The target, a DUF4188 domain-containing protein from Rhodococcus, presents a chemically mixed site. Leucines and prolines offer nonpolar surface, but among them lie charged and polar groups that are costly to strip of water unless they find new partners. A binder has to accommodate both kinds of chemistry with one folded surface.

Target sequence: MRVDRSTIDLSGYPDLVVVYLGMRVNRPRGLLRMLGLGPQINRSWKDKPDGLLLHEDFIWSLLPPHAGMRQYWRDLDSLERWTRSDPHRLWWRTFLRDSGGTGFWHETYFMRGGVEAIYDDMAEPTGLARVAPHVPARGAMFSARRRAGDTTPATVAPVVLESDYYADEPETR

Starting binder, a 63-residue miniprotein: SEKEEVIQAFAEKFYEAMVEFIKKYPEDGFTLSKEDFKEEVIDNFNLEGQYDEYPDHLKKLLE

Computed backbone of the complex, before any changes:
């Protein structure tokens, strides 16, 4: 009896976006951040956000704790609308103010082509950060849409303006 | 069930790893209840609520 093999038809998903993301606990207090966020994340995908096709949980490591998810989205616009709305907007603002002993990353892969990624307070590199050099997340690299090579103006406001995030730094010309 | 036994065993091992992790940072003063931690792990790992979020064709297969 031979192996039963099959494949998938993706012709109905021309704009598919796949997101891998994770949170690493860098210090023990980061467990509070991770455990507190888990139930909120679990509820968020149960609300069936427009464009979310599938959500899957992952555990990358126990020591240090490093967990996350893989999500499949219909298109970049639906993903961006969700990430720029509550509850994710609140989570992101809270994290950027104080990572709480955690690090965050995501890598986003586009059916239309391209990859964009972010690595925030990651104590150890993961994924593409182990393959390609890091560059500052500034200017064209500040937003996920721009990192993906999409120059179309966003239809929703960003969670944090770059000028607000770097307000304490000397102006560059 | 087999799924439940695996999840319980995983939660136990995860807690053991956390005890070792916490010991590496005594200056943090962090403490963690074994029962609370395992409950949270099991809740995060137990996906029964996901059934209501399944596409309709998958829900039919699970009936």
């Amino acid at each position: 009896m031979r192996v039963d093999r099959s494949t998938i038809d993706l012709s109905g998903y021309p704009d598919l976006v796949v997101v891998y993301l994770g949170m690493r606990v860098n210090r023990p207090r980061g467990l509070l951040r991770m455990l507190g966020l888990g139930p909120q994340i679990n509820r968020s995908w149960k609300d069936k956000p427009d464009g979310l096709l599938l959500h899957e949980d992952f555990i990358w490591s126990l020591l240090p704790p490093h967990a996350g998810m893989r999500q499949y989205w219909r298109d970049l616009d639906s993903l961006e609308r969700w990430t720029r709305s509550d509850p994710h907007r609140l989570w992101w603002r809270t994290f950027l103010r104080d990572s709480g002993g955690t690090g965050f990353w995501h890598e986003t892969y586009f059916m239309r082509g391209g990859v964009e990624a972010i690595y925030d307070d990651m104590a150890e590199p993961t994924g593409l950060a182990r393959v390609a050099p890091h560059v500052p997340a500034r200017g064209a690299m500040f937003s996920a849409r721009r990192r993906a090579g999409d120059t179309t103006p966003a239809t929703v406001a960003p969670v944090v303006l770059e000028s607000d995030y770097y307000a304490d730094e000397p102006e560059t010309r | 069930s087999e799924k439940e036994e695996v999840i319980q065993a995983f939660a136990e091992k995860f807690y053991e790893a956390m005890v070792e992790f916490i010991k590496k940072y005594p200056e943090d003063g962090f403490t963690l209840s074994k029962e609370d931690f395992k409950e949270e792990v099991i809740d995060n790992f137990n996906l029964e609520g996901q059934y209501d979020e399944y596409p309709d064709h998958l829900k039919k297969l699970l009936e």

All structures and changes in binding described here are computed, and none is measured. Each mutant is made from the working design, the best so far, and compared with it. Mutations always refer to the binder. The starting sequence is the first working design, and it has no reliably predicted placement on the target.

## Mutant 1: F21Y + L32F

This pair is predicted to bind worse. It adds a hydroxyl to the binder's Phe21 in helix 1 and puts an aromatic ring at loop position 32. Neither version docks convincingly, so no contact explains the decline.

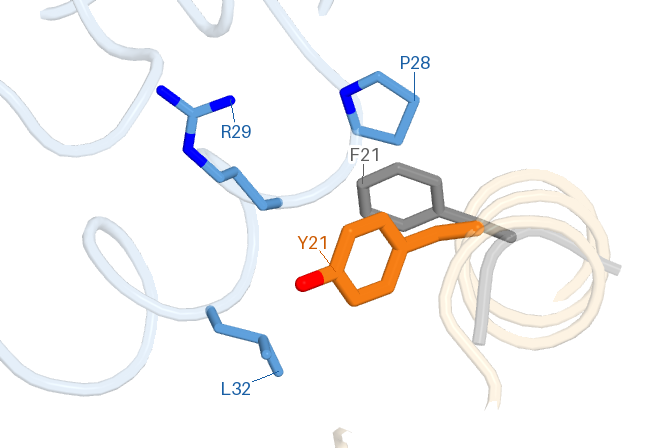
F21Y near target Pro28, Arg29 and Leu32, with the old side chain gray, the new one orange and target residues blue. Only one of the repeated predictions is pictured each time, with dashes for its possible hydrogen bonds; some don't hold up in repeat predictions, and the text doesn't count them.

## Mutant 2: D28P + L32K + L47I

Predicted binding is worse with these loop mutations. Proline restricts the backbone, lysine puts a charge in place of a nonpolar group, and isoleucine moves a branch closer to the main chain. The placement stays uncertain, leaving their effects at the interface unknown.

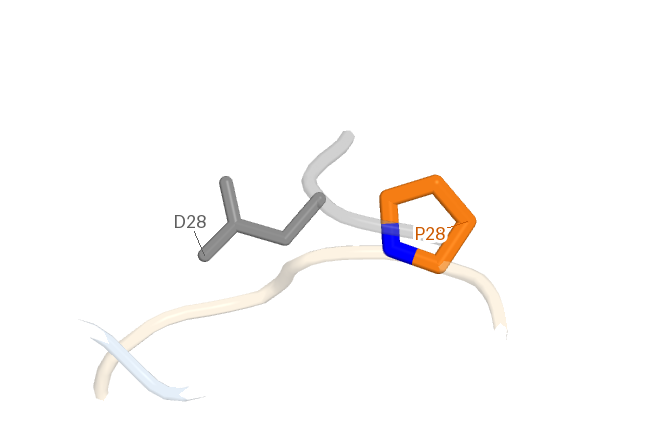
D28P, with no target residue near enough to draw.

## Mutant 3: D28W + E40D + E53D

The mutant is predicted to bind worse. A large indole replaces the binder's Asp28, while acidic side chains shorten in helix 2 and at loop position 53. There is again no dependable complex to interpret.

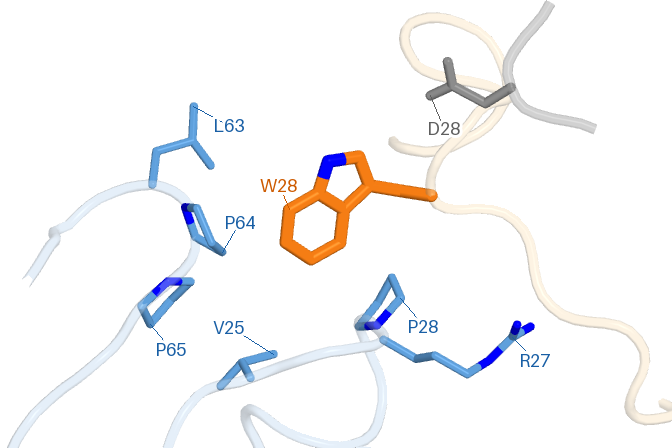
D28W with target Val25, Arg27, Pro28 and Leu63 to Pro65.

## Mutant 4: M18N + D28N

Binding is predicted to worsen. One polar amide replaces the binder's nonpolar Met18 in helix 1, and another removes the charge of its Asp28. The binder still finds no clear position, so the cause is unresolved.

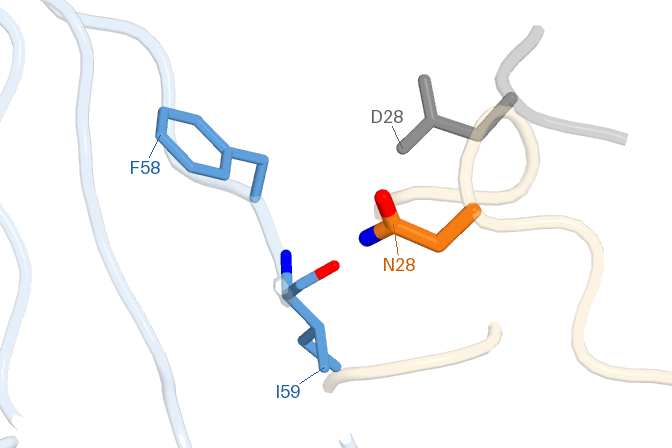
D28N with target Phe58 and Ile59.

## Mutant 5: Y25R + E40R

Predicted binding is essentially unchanged. Arginines at loop position 25 and in helix 2 make the binder more positive without settling it on the target. The starting sequence remains the working design.

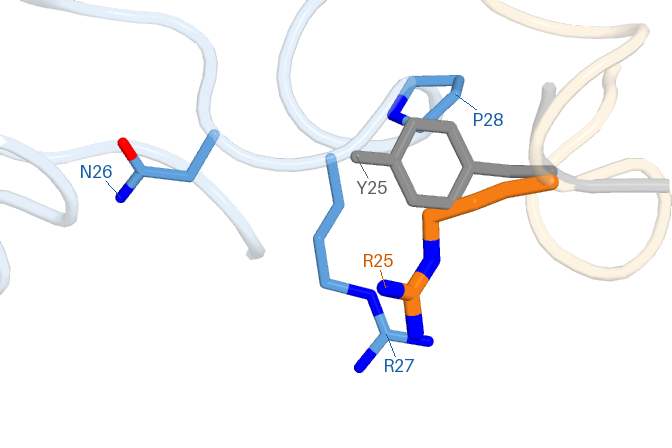
Y25R with target Asn26, Arg27 and Pro28.

## Mutant 6: L47D + E53Q

This mutant is predicted to bind better, and it becomes the working design. A defined complex now emerges. In the binder's loop after helix 2, Gln53 hydrogen bonds to the backbone of target Asp57, while Asp47 only grazes target Lys46.

Changing glutamate to glutamine removes a negative charge and supplies a hydrogen bond donor, which plausibly suits the neighborhood of target Glu56 and Asp57. Because the mutations arrive together, neither can be given the credit alone.

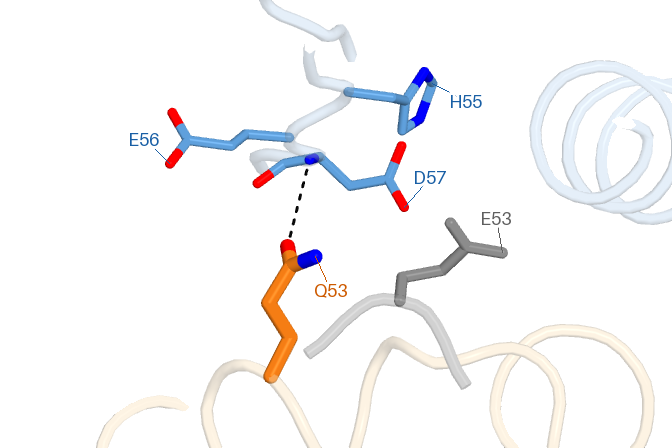
E53Q with target His55, Glu56 and Asp57.

## Mutant 7: A17W + V41L + Q50K

The combination is predicted to bind much worse. In the working design, Ala17 in helix 1 lightly touches target Leu62 and Leu63, and Val41 in helix 2 brushes target Leu35. The binder's loop residue Gln50 lies against target Asp57 and hydrogen bonds to it.

The mutant has no reliable placement. Although lysine could in principle pair with Asp57, the larger residues at 17 and 41 may crowd the interface. A light contact need not mean that there is room to fill.

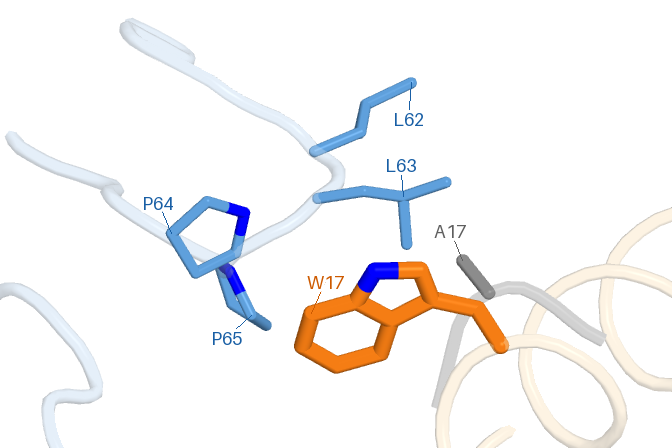
A17W with target Leu62, Leu63, Pro64 and Pro65.

## Mutant 8: Y25L + F30Y + F37L

Predicted binding is far worse. Each mutation alters a binder ring that rests on the target: Tyr25 on Arg27 and Pro28, Phe30 on Pro28, Arg29 and Leu32, and Phe37 of helix 2 on Leu31 and Leu35. With two rings replaced by leucine and a hydroxyl added to the other, the complex becomes uncertain. Lost packing is a reasonable explanation, but the responsible position cannot be identified.

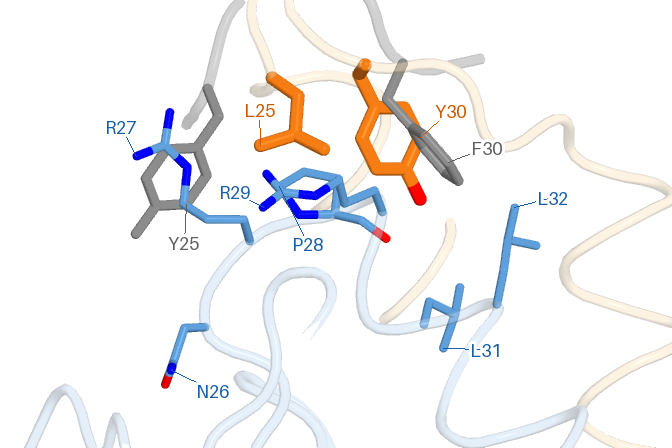
F30Y and Y25L with target Asn26 to Arg29, Leu31 and Leu32.

## Mutant 9: M18A

This single mutation is predicted to bind much better and is carried forward. The binder's Met18 in helix 1 contacts target Leu31 and Pro65, whereas alanine keeps only Leu31. Its neighbors, however, gain packing: Phe14 with target Met34, Phe21 with target Asn26, and Ile22 with target Leu31. Farther away, binder Tyr54 loses a hydrogen bond to the backbone of target Asp57.

The likely explanation is that methionine props the helix away from the surface and alanine lets it settle. Alanine is also nonpolar and favors helices, unlike the asparagine tried here earlier, although that mutant carried another mutation and had no defined placement.

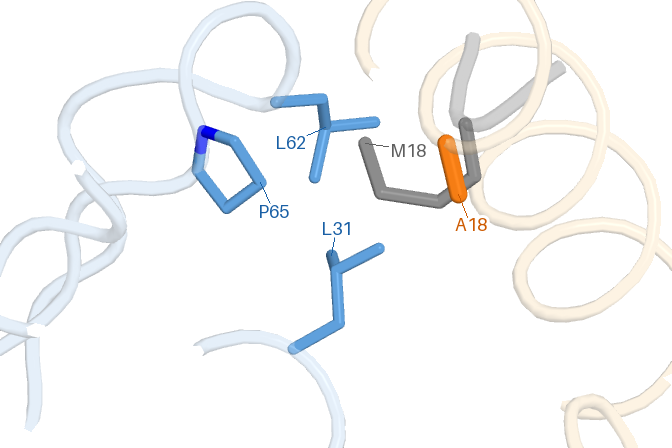
M18A with target Leu31, Leu62 and Pro65.

## Mutant 10: Y25W

Binding is predicted to stay about the same. Tryptophan lies against target Arg27 and Pro28 just as tyrosine does. Either flat ring appears to suit this surface, and the larger one finds no new partner. The working design keeps Tyr25.

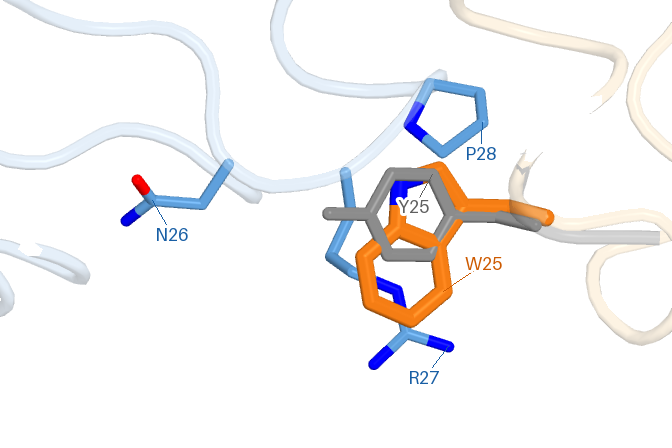
Y25W with target Asn26, Arg27 and Pro28.

## Mutant 11: E20R + F21G

These helix 1 mutations are predicted to make binding far worse. The binder's Glu20 rests on target Leu63, while its Phe21 spans two stretches of the target, Val25 to Pro28 and Leu63 to Pro65. Glycine removes that whole ring and tends to destabilize helices. This probably explains why the mutant no longer docks convincingly, though the charge reversal at 20 may contribute.

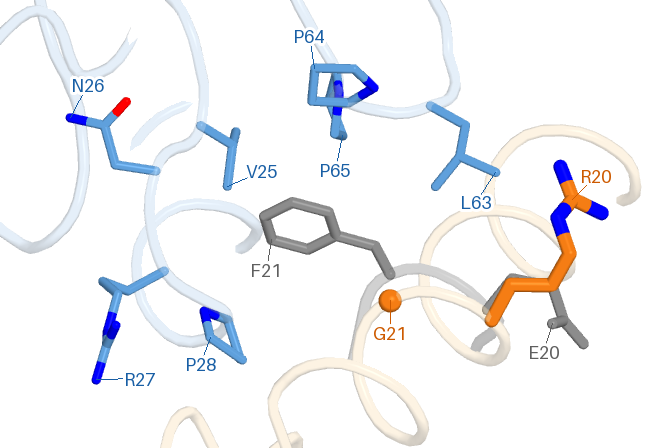
F21G and E20R with target Val25 to Pro28 and Leu63 to Pro65.

## Mutant 12: E20F + Y54R

Little change in binding is predicted. The binder's Phe20 takes over the contact with target Leu63, but its Arg54 makes no lasting contact where tyrosine lay against target Asp57. An opposite charge nearby does not guarantee a salt bridge. Binder Phe37 and Asn44 also lose their packing with target Leu31 and Pro39, respectively. Gains and losses may cancel, and neither mutation is kept.

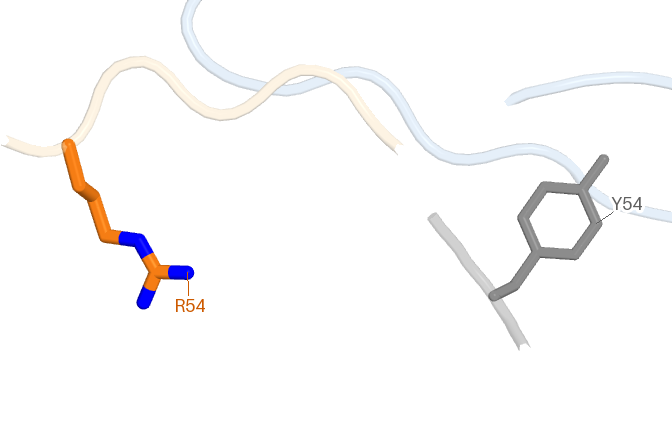
Y54R, with no target residue near enough to draw.

## Mutant 13: D28E + Y54N

The pair is predicted to bind about as well as the working design. At loop position 28, glutamate preserves aspartate's salt bridge with target Arg27 and its contact with target Pro28, and adds packing against the arginine. Binder Tyr25 gains a hydrogen bond to the backbone of target Asn26, while Asn54 gives up tyrosine's contact with target Asp57. Either acid seems adequate at 28, and the working design stays as it is.

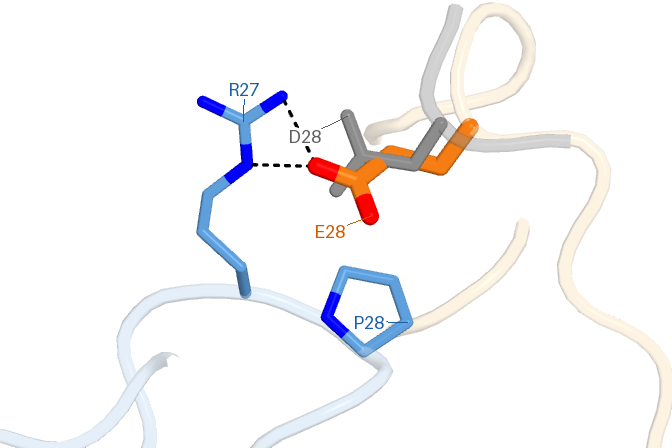
D28E with target Arg27 and Pro28.

## Mutant 14: E27A + L32H

A large change for the worse is predicted. Alanine removes the salt bridge between binder Glu27 and target Arg27, and the placement becomes unreliable. The binder's Leu32 makes only glancing contact with the target's Leu32, so the lost charge pair is the more obvious suspect. Histidine could, however, also disturb the binder's own loop.

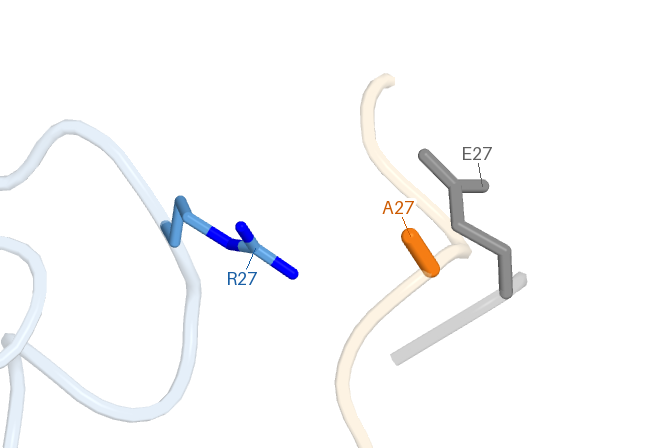
E27A with target Arg27.

## Mutant 15: F21S + G49D + Q53N

This mutant is predicted to bind much worse. Its position on the target is uncertain, and serine is too small and polar to replace the binder's Phe21 between the target loops. In the working design, Gly49 just reaches target Trp45 and Lys46, and Gln53 now only skims target Trp45 and His55 to Asp57. The missing ring is the likeliest cause, although replacing a flexible glycine may also strain the binder's loop.

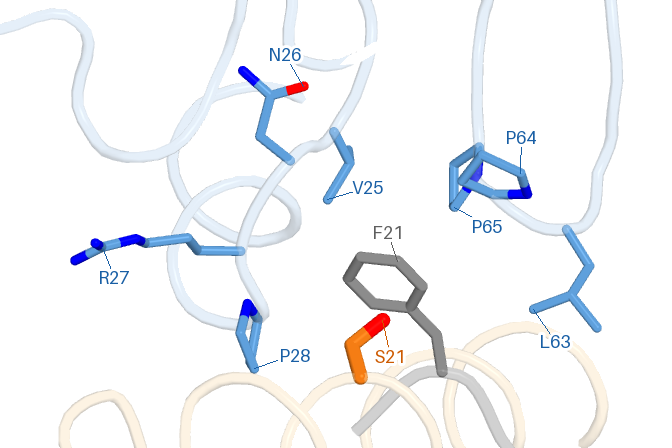
F21S with target Val25 to Pro28 and Leu63 to Pro65.

## Mutant 16: F21N + E27R + Q53L

Predicted binding is far worse, and no dependable complex remains. Asparagine puts a small amide where the binder's Phe21 covered a largely nonpolar patch. Arginine at binder position 27 turns a salt bridge with target Arg27 into a likely repulsion, and leucine removes the lightly engaged amide at 53. Either of the first two could account for the result.

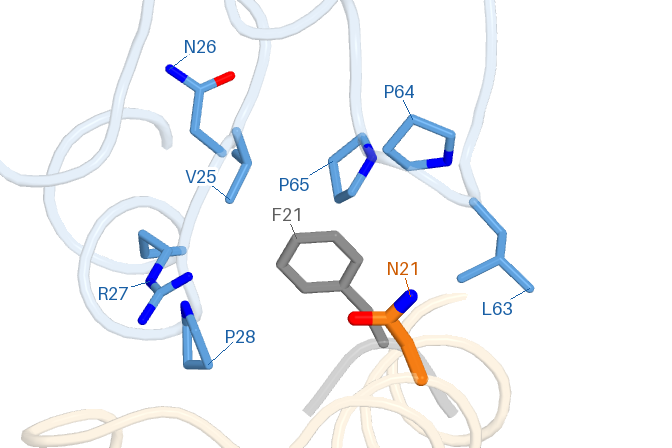
F21N with target Val25 to Pro28 and Leu63 to Pro65.

## Mutant 17: D47S + H57W

No appreciable difference in binding is predicted, although the binder shifts. Its Asp47 only grazes target Pro39, Asn42, Arg43 and Lys46, whereas serine rests on Pro39 and hydrogen bonds to Asn42. In helix 3, histidine's light touch on target Ile59 gives way to tryptophan lying against target Gly36, and binder Phe37 loses target Leu31. The contacts seem to be traded without net benefit, and the mutations are not retained.

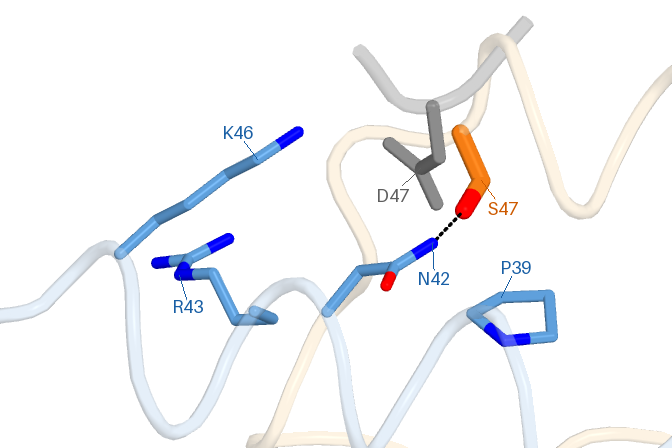
D47S with target Pro39, Asn42, Arg43 and Lys46.

## Mutant 18: F30L + Q50L + Y54N

These loop mutations are predicted to bind better and enter the working design. The binder's Leu30 keeps phenylalanine's contact with target Pro28 but gives up Arg29 and Leu32. Its Leu50 lies against target Asp57, as glutamine did, and also reaches target Ile59, while Asn54 loses tyrosine's contact with Asp57. Elsewhere, binder Phe14 exchanges target Met34 for Leu31, which binder Phe37 no longer contacts.

Nonpolar packing between Leu50 and Ile59 is a plausible source of the gain, especially as Y54N also appeared in a neutral mutant. No mutant isolates any of the three, however.

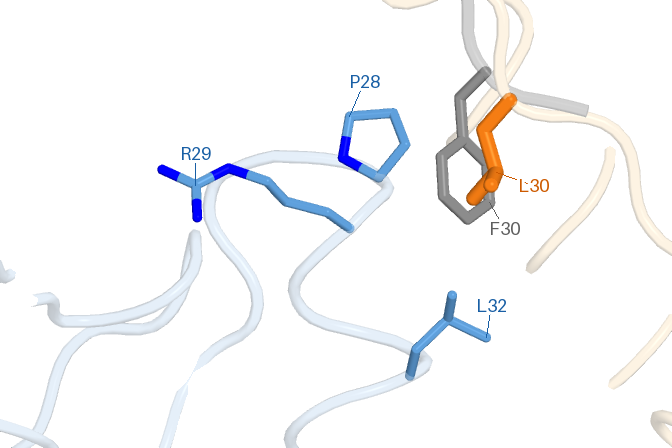
F30L with target Pro28, Arg29 and Leu32.

## What the target asks of a binder

The best design overall carries M18A + F30L + L47D + Q50L + E53Q + Y54N. It has a confidently modelled interface and is predicted to bind much better than the starting sequence.

Final binder: SEKEEVIQAFAEKFYEAAVEFIKKYPEDGLTLSKEDFKEEVIDNFNDEGLYDQNPDHLKKLLE

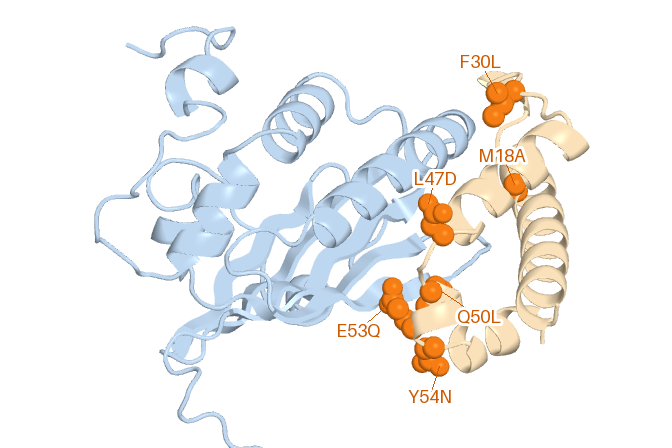
The whole final complex, with the target pale blue, the binder pale orange and side chains that differ from the start as orange spheres.

The predictions favor a largely nonpolar face on helix 1, with large and small side chains interleaved. Binder Phe21 spans the target's Pro28 and Pro64 loops, while Phe10, Phe14 and Ile22 together cover target Pro28, Leu31, Ile59, Leu62 and Pro65. Between them, alanine at 18 has the clearest support, and alanine at 17 fits against target Leu62.

Around target Arg27 and Pro28, the models favor an aromatic ring at binder position 25, acids at 27 and 28, and a nonpolar residue at 30. In helix 2, binder Phe37, Glu40 and Val41 gather around target Leu35, whose backbone hydrogen bonds to binder Asn44. Target Ile59 draws nonpolar side chains from binder Phe45, Leu50 and Leu61, and its backbone hydrogen bonds to binder His57. The neutral amide of binder Gln53 hydrogen bonds to target Asp57, while position 54 appears to need no target contact.

The predictions argue against methionine's bulk at 18. With less certainty, since the mutations came in groups, they also disfavor glycine or small polar residues at 21, loss or reversal of the charge at 27, and enlargement at 17 and 41.